The target is a DUF6894 domain-containing protein from Rhizobium radiobacter, with this sequence: MPRYFFHVRDAEGLSVDTEGAMLSDDERACIEAVQAAREMLAEKILKNEVVDGAEFEVVRGDGVLVAKIPLKSVVRFE

The binder is an antibody Fv, which starts as: VH: EVQLVESGGGLVQPGGSLRLSCAASGLSLSDNSLSWVRQAPGKGLEWVSVFWGDGTTYNADSVKGRFTISRDNSKNTLYLQMNSLRAEDTAVYYCARFNYYKGMDVWGQGTTVTVSS VL: DIQMTQSPSSLSASVGDRVTITCRASQSINNDVNWYQQKPGKAPKLLIYATKLLESGVPSRFSGSGSGTDFTLTISSLQPEDFAIYYCQEYDYNTNQITFGPGTKVDIK

Here is the predicted structure of the unmutated complex.
């Protein structure tokens, strides 16, 4: 199983995930990142904090950038 | 512990071909991404090509169509096939491990390519 | 395509001086910049990654900062072993192009 790292980038820079998680593939890693982004966004909403360009950057153990997931992108408005 | 060793450099005439090798130890090429970077005499560093761990490759515009990066995982070796060589390709060619997040954290010592009549 | 420039192209400084090297991108970048040191006859060595994070084994007198178009490498107290050429580097994940700056030569007097 590859290891995936879930870094958080915001206006102050990059918050590094040093542990990562072992996941079966890139698709699973993206699903986990979307869930993490939803949780972080929900917490910011509850605290009345600004959601200002923050994003998860999913990096596989071989150094490949798998995805950038902006917190704003994980919400649906209809 | 982690080493990258380049080889295959030499003297070649314009229009000629040469294949460079980068032998890795202490890391698996199937689990890493590697790049070629060159440095002309007295000049700065110039990125040439990258082989990502997932098998995708990208070339700098200056070498697109002429250079091909490839990997043999069974030999733990990265290659750079250089065709249609020009005088401006004269440089020391480095192999480096590339990571989106950390850049090039491991470098070889380079192999010299000279393109001259 | 993003172009990188560096300023100054060369400098001379005394041991103990504070040295600042600037890297400038032709367009605002939202990605990080990495810094490398290269001594004569040697391969480059990573110093700083993610704009401000120190690579393992690199002395704490080195630091990085910046965002957008302007990035800096600072040596707080220059040492004799810091004679080298310093390169910045960016990666454009949209085009998968990697670009180095032209380098800054630091001479110790």
């Amino acid at each position: 199983m590859p290891r995936y790292f879930f870094h958080v980038r915001d206006a102050e820079g990059l918050s590094v995930d040093t542990e990562g998680a072992m996941l079966s593939d890139d698709e699973r890693a993206c699903i986990e990142a979307v869930q993490a982004a939803r949780e972080m966004l929900a917490e910011k909403i509850l605290k009345n904090e600004v959601v200002d360009g923050a994003e998860f950057e999913v990096v596989r153990g071989d150094g490949v950038l798998v995805a950038k997931i902006p917190l704003k992108s994980v919400v649906r408005f209809e | 512990e982690v080493q990258l060793v380049e080889s295959g450099g030499g003297l070649v005439q314009p229009g000629g071909s040469l294949r460079l090798s980068c032998a890795a130890s202490g890391l698996s090429l199937s689990d890493n991404s590697l790049s070629w970077v060159r440095q002309a005499p007295g000049k700065g560093l110039e990125w040439v090509s990258v082989f990502w761990g997932d098998g995708t490759t990208y070339n700098a515009d200056s070498v697109k169509g002429r250079f091909t990066i490839s990997r043999d995982n069974s030999k733990n070796t990265l290659y750079l096939q250089m065709n249609s060589l020009r005088a401006e390709d004269t440089a020391v060619y480095y192999c480096a491990r590339f990571n989106y997040y950390k850049g090039m954290d491991v470098w070889g010592q380079g192999t010299t390519v000279t393109v001259s009549s | 395509d993003i172009q990188m420039t560096q300023s100054p192209s060369s400098l001379s400084a005394s041991v103990g001086d504070r040295v600042t090297i600037t890297c400038r991108a032709s367009q605002s970048i939202n990605n990080d910049v990495n810094w490398y040191q290269q001594k004569p006859g040697k391969a480059p060595k990573l110093l700083i990654y993610a704009t401000k994070l120190l690579e393992s084994g690199v002395p704490s007198r080195f630091s990085g900062s910046g965002s957008g178009t302007d990035f800096t490498l600072t040596i707080s107290s220059l040492q004799p072993e810091d004679f080298a050429i310093y390169y910045c580097q960016e990666y454009d994940y949209n085009t998968n192009q990697i670009t180095f700056g032209p380098g800054t030569k630091v001479d110790i007097k």

The site spans the target's strand residues H7, R9, E55, E57, V59, R60 and V66 to K68, and its loop residues E12 to L14, V16 and G61 to L65. Numbering runs sequentially along each chain. Every structure, gain and loss here is computed, not measured. Each round alters the template, the best design so far, which is replaced only when a variant beats it.

Problem 1. Classify the variant with heavy-chain S30D, T56S and K102Y as affinity-enhancing, affinity-reducing or neutral.

Solution. Predicted to be affinity-reducing. None of the original residues touches the target steadily, yet the variant cannot be placed reliably. The contacts do not explain why.

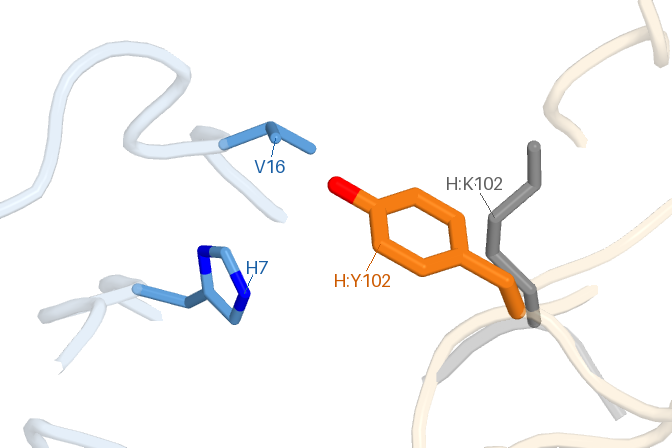
Heavy-chain K102Y is shown near target H7 and V16, with the old side chain gray, the new one orange and target residues blue. In every panel, a dashed line is a polar contact in that particular model; the text counts only contacts that most of the models share.

Problem 2. Does heavy-chain Y101V improve complementarity at the interface?

Solution. Yes, predicted binding improves greatly, and this becomes the template. In CDR-H3, tyrosine lies against target H7, L14 and V16. Valine keeps only the first two, while light-chain N30 gains a backbone hydrogen bond to target K68. A compact hydrophobic group may let the antibody settle better on this patch.

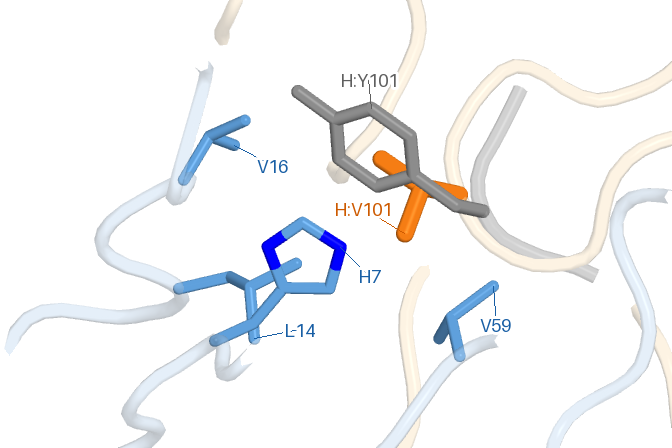
Heavy-chain Y101V is shown with target H7, L14, V16 and V59.

Problem 3. Do heavy-chain G53Y and F98R disrupt association?

Solution. Yes, predicted association suffers severely, and no dependable pose emerges. In the template, the G53 backbone hydrogen-bonds to target D62, and F98 grazes target D62 and G63. A ring replacing glycine could crowd that loop, though the new arginine may also be responsible.

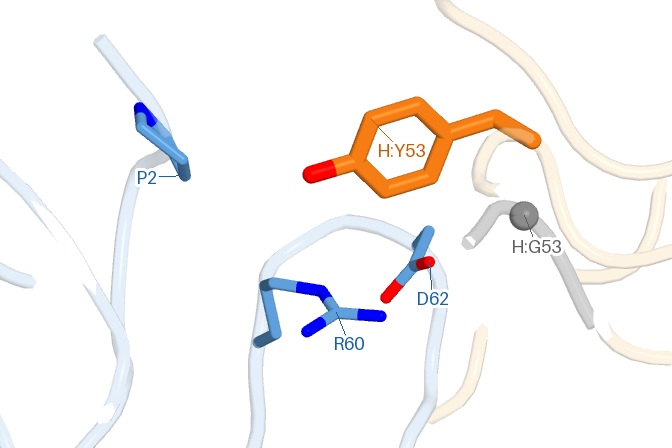
Heavy-chain G53Y is shown with target P2, R60 and D62.

Problem 4. Classify the effect of heavy-chain D31A and G53L on affinity.

Solution. Strongly affinity-reducing in the prediction, with the pose uncertain. Heavy-chain D31 only brushes target G61 and D62 in the template. Both bulky replacements for G53 accompany large losses, suggesting little room there, although neither is tested alone.

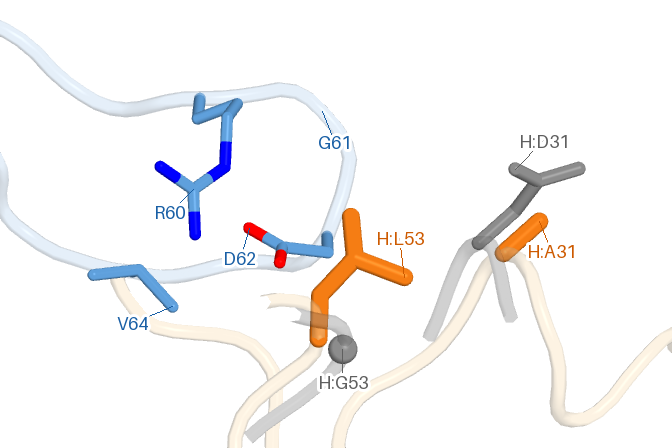
Heavy-chain G53L and D31A are laid onto the template's pose beside target R60, G61, D62 and V64.

Problem 5. Does heavy-chain V101Y with light-chain N31D and D32S improve complementarity?

Solution. No, modelled binding worsens sharply, without a trustworthy pose. The variant restores the large ring at heavy-chain 101 and removes the CDR-L1 carboxylate, D32, that forms a salt bridge with target R9. An acid at light-chain 31, which skims R9 in the template, does not rescue the combination.

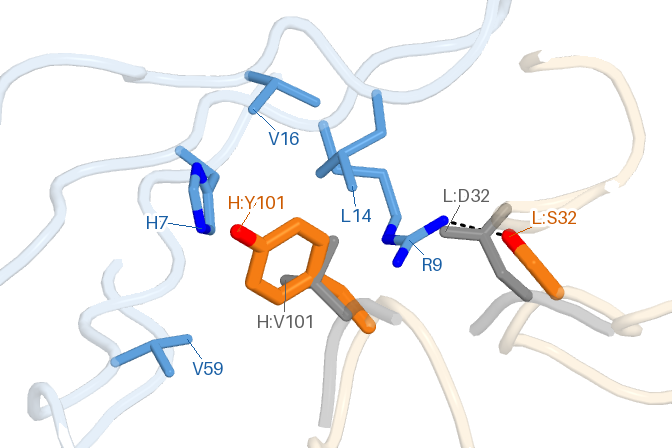
Heavy-chain V101Y and light-chain D32S are shown with target H7, R9, L14, V16 and V59.

Problem 6. Do heavy-chain V101Y and light-chain N31S disrupt association?

Solution. Yes, the predicted disruption is large. Tyrosine rests on target H7 and V16, giving up valine's contact with L14. Serine trades a faint touch on target R9 for one on K68. Given round 2, the ring is the likelier cause.

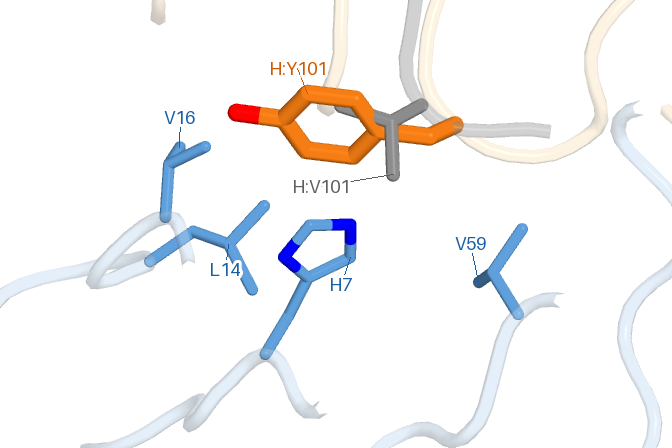
Heavy-chain V101Y is shown with target H7, L14, V16 and V59.

Problem 7. Classify the variant with heavy-chain N99L and light-chain N31W and K52D.

Solution. Its predicted affinity falls steeply, and its placement is unresolved. In the template, heavy-chain N99 sits against target G63, and light-chain K52 hydrogen-bonds to the backbone of target E12. Aspartate cannot donate that bond and would bring negative charge near a glutamate, one plausible cause among three changes.

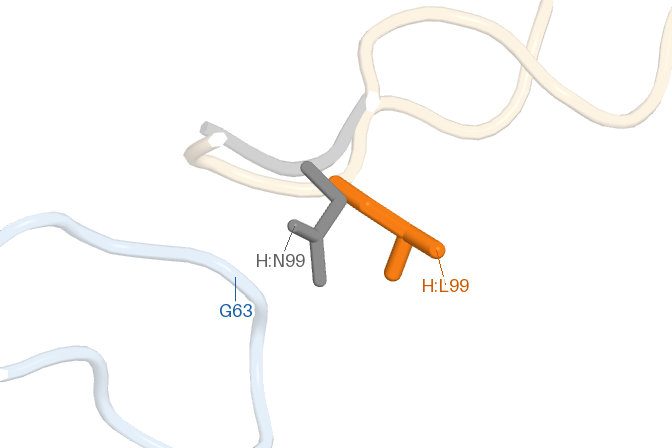
Heavy-chain N99L is laid onto the template's pose beside target G63.

Problem 8. Does heavy-chain V101F with light-chain N30T and N31D improve complementarity?

Solution. No, computed binding is much worse, although contacts grow. Phenylalanine covers target H7, L14 and V16. Threonine adds a hydrogen bond to target K68, aspartate forms a salt bridge with it, and heavy-chain W52 meets target G63. These gains do not explain the loss, but an aromatic at heavy-chain 101 again accompanies a poorer result.

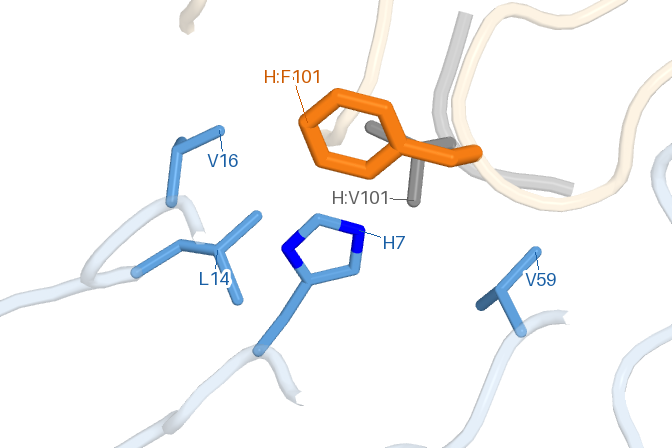
Heavy-chain V101F is shown with target H7, L14, V16 and V59.

Problem 9. Does light-chain D32Y disrupt association?

Solution. Yes, predicted association is badly disrupted, leaving no reliable pose. This single change replaces the salt-bridge partner of target R9 with a large neutral ring. The position probably needs its charge, its small size, or both.

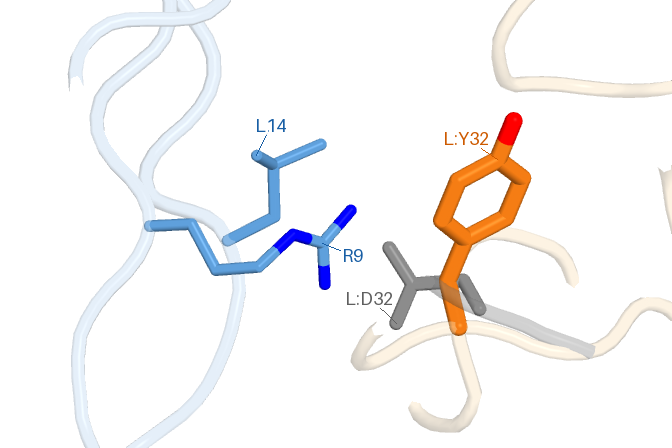
Light-chain D32Y is laid onto the template's pose beside target R9 and L14.

Problem 10. Classify the pairing of light-chain N30L and D32Y.

Solution. Predicted to be strongly affinity-reducing, with docking again uncertain. Leucine could in principle keep the backbone bond that N30 makes to target K68, but the partner for target R9 is gone. D32Y alone causes a large loss, so little can be learned about leucine.

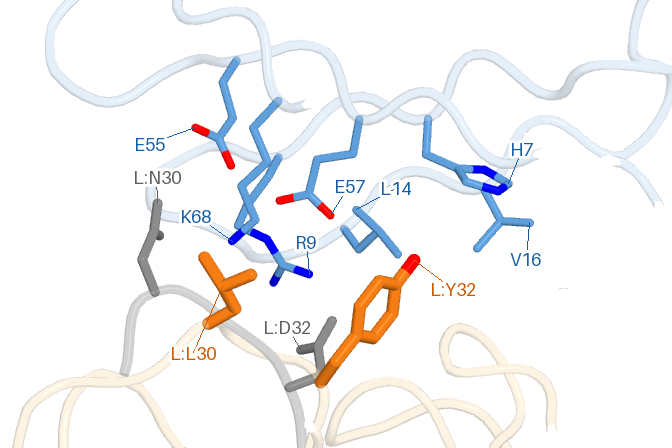
Light-chain D32Y and N30L are laid onto the template's pose beside target H7, R9, L14, V16, E55, E57 and K68.

Problem 11. Does heavy-chain W52Y with light-chain N31G and Y93F improve complementarity?

Solution. Yes, predicted binding improves, and all three changes enter the template. Heavy-chain Y52 keeps tryptophan's contact with target V64, and light-chain G31 lightly touches target R9 and K68. In CDR-L3, phenylalanine extends the packing from target L65 to V66 and K68, while heavy-chain Y100 gains a hydrogen bond to target R9. Dropping the hydroxyl at light-chain 93 may suit that largely nonpolar stretch, but no change is isolated.

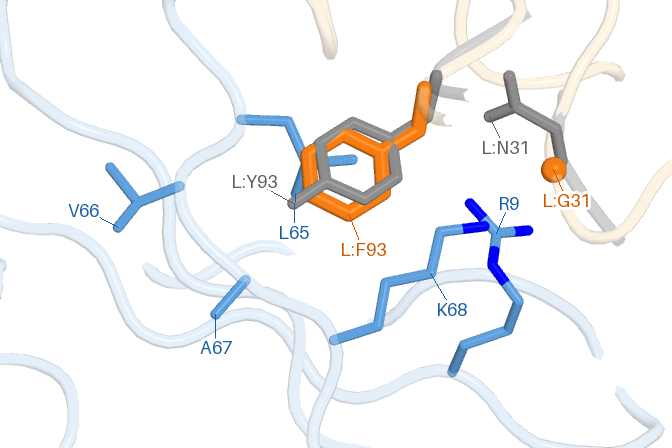
Light-chain Y93F and N31G are shown with target R9, L65, V66, A67 and K68.

Problem 12. Do heavy-chain N99T and light-chain N30W disrupt association?

Solution. Yes, modelled association weakens greatly. Threonine still meets target G63. Tryptophan keeps asparagine's hydrogen bonds to target E55 and K68 and also leans on E55, but light-chain F93 loses its contact with K68. The larger ring may disturb that neighbouring packing, though the threonine cannot be excluded.

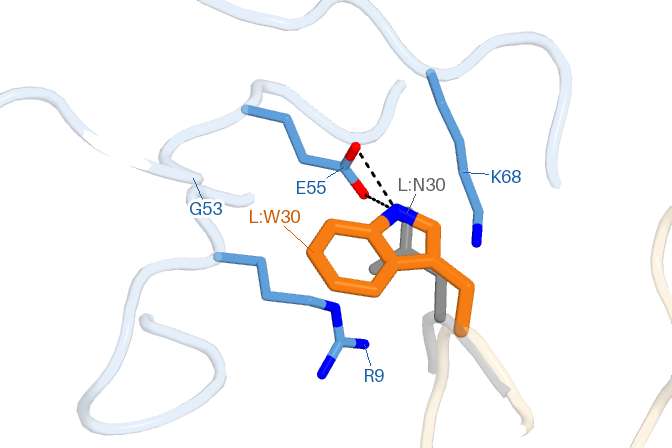
Light-chain N30W is shown with target R9, G53, E55 and K68.

Problem 13. Classify the variant with heavy-chain D31G and F98V.

Solution. Its computed affinity drops heavily, and no clear binding position remains. Both original residues only skim the target's G61 to G63 loop, so direct contacts explain little. They may instead support the shape of the antibody's loops.

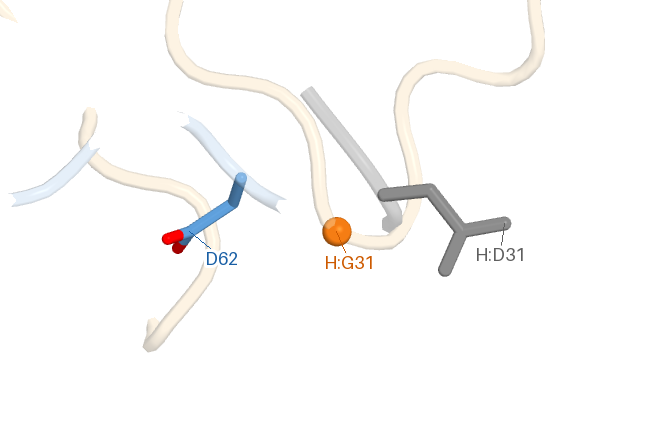
Heavy-chain D31G is laid onto the template's pose beside target D62.

Problem 14. Do heavy-chain D54E and light-chain L53F improve complementarity?

Solution. Yes, predicted binding improves, and both changes join the template. In CDR-H2, glutamate keeps aspartate's packing and salt bridge with target R60 and its backbone bond to D62, and remains close to D62's like charge. In CDR-L2, phenylalanine packs against target V16, which leucine hardly reaches. That added nonpolar contact is a plausible source of the gain, though the longer acid may contribute.

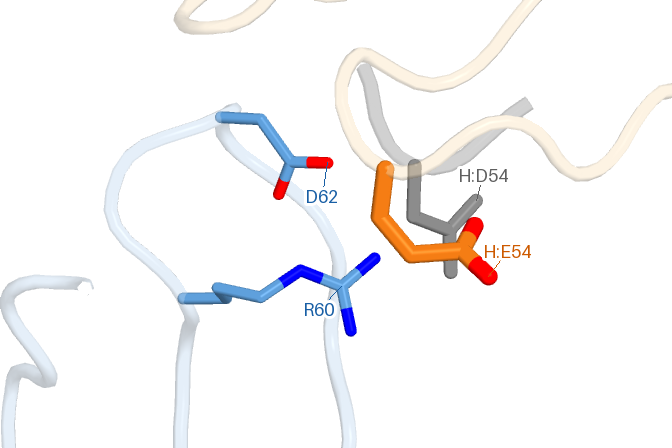
Heavy-chain D54E is shown with target R60 and D62.

Problem 15. Does heavy-chain N99I with light-chain G31S and F93Y disrupt association?

Solution. Yes, predicted association deteriorates sharply, and the pose becomes doubtful. The variant returns a hydroxyl to the ring lying on target L65, V66 and K68, adds a side chain near target R9, and replaces the asparagine against target G63. Every replacement of heavy-chain N99 has fared poorly, but always alongside other changes.

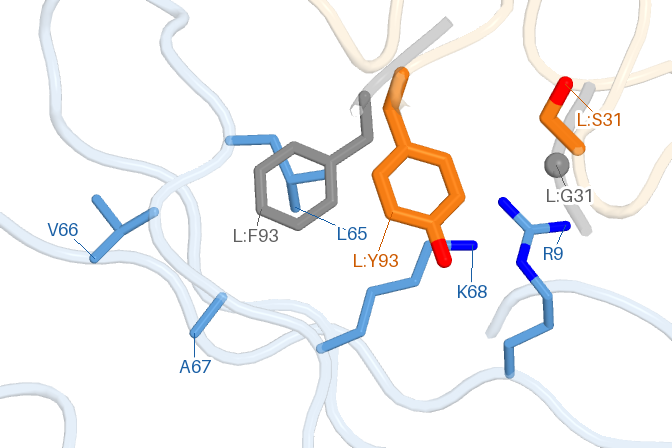
Light-chain F93Y and G31S are shown with target R9, L65, V66, A67 and K68.

Problem 16. Classify the variant with heavy-chain Y52W and V101Y and light-chain F93S.

Solution. Strongly affinity-reducing by prediction, with no credible placement. Larger rings return at the positions facing target V64 and the H7 and L14 patch, while serine is too small to replace phenylalanine along target L65, V66 and K68. Crowding and lost packing could both contribute.

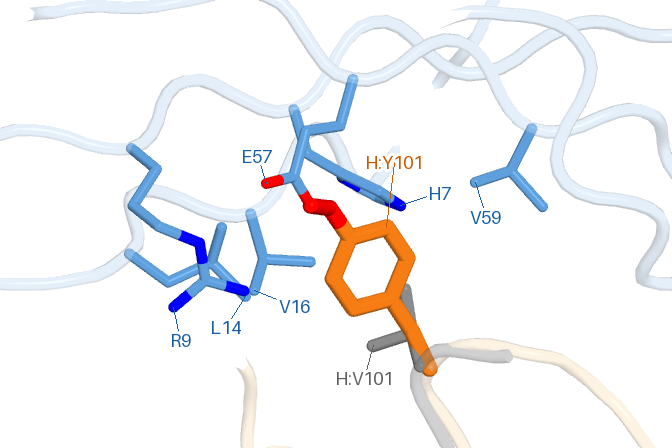
Heavy-chain V101Y is shown with target H7, R9, L14, V16, E57 and V59.

The best design is the template from round 14, carrying heavy-chain W52Y, D54E and Y101V and light-chain N31G, L53F and Y93F. It has a confidently modelled interface and is predicted to bind far better than the start. Its sequence is: VH: EVQLVESGGGLVQPGGSLRLSCAASGLSLSDNSLSWVRQAPGKGLEWVSVFYGEGTTYNADSVKGRFTISRDNSKNTLYLQMNSLRAEDTAVYYCARFNYVKGMDVWGQGTTVTVSS VL: DIQMTQSPSSLSASVGDRVTITCRASQSINGDVNWYQQKPGKAPKLLIYATKFLESGVPSRFSGSGSGTDFTLTISSLQPEDFAIYYCQEYDFNTNQITFGPGTKVDIK

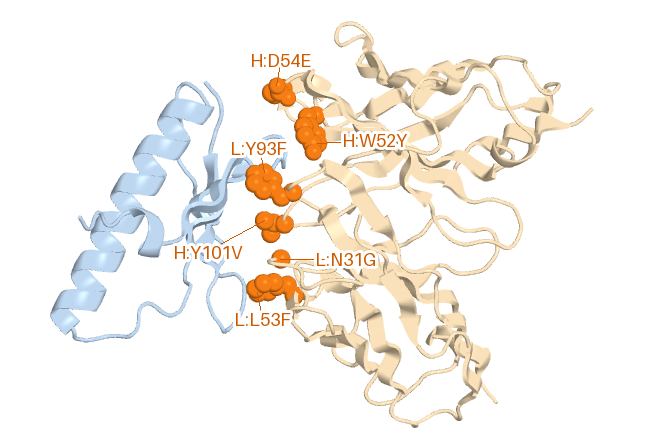
The final complex shows the target in pale blue, the binder in pale orange and side chains that differ from the start as orange spheres.

The predictions favor a binder that grips the target's D62 and G63 through backbone hydrogen bonds from heavy-chain S33, G53 and Y100. That tyrosine also bonds to target R9 and E57 and packs against V59 and L65. Acids at light-chain 32 and heavy-chain 54 pair with target R9 and R60, while light-chain N30 and K52 supply hydrogen bonds to target E55, K68 and E12. Compact valine suits heavy-chain 101, against target H7 and L14. Aromatics are favored, as parts of combined changes, at heavy-chain 52 on target V64, light-chain 53 on V16, and light-chain 93 along L65, V66 and K68.

The clearest things to avoid are tyrosine at heavy-chain 101 and at light-chain 32. More tentatively, the predictions discourage bulk at heavy-chain 53 and replacement of heavy-chain D31, F98 or N99. Extra contacts alone do not ensure better predicted binding.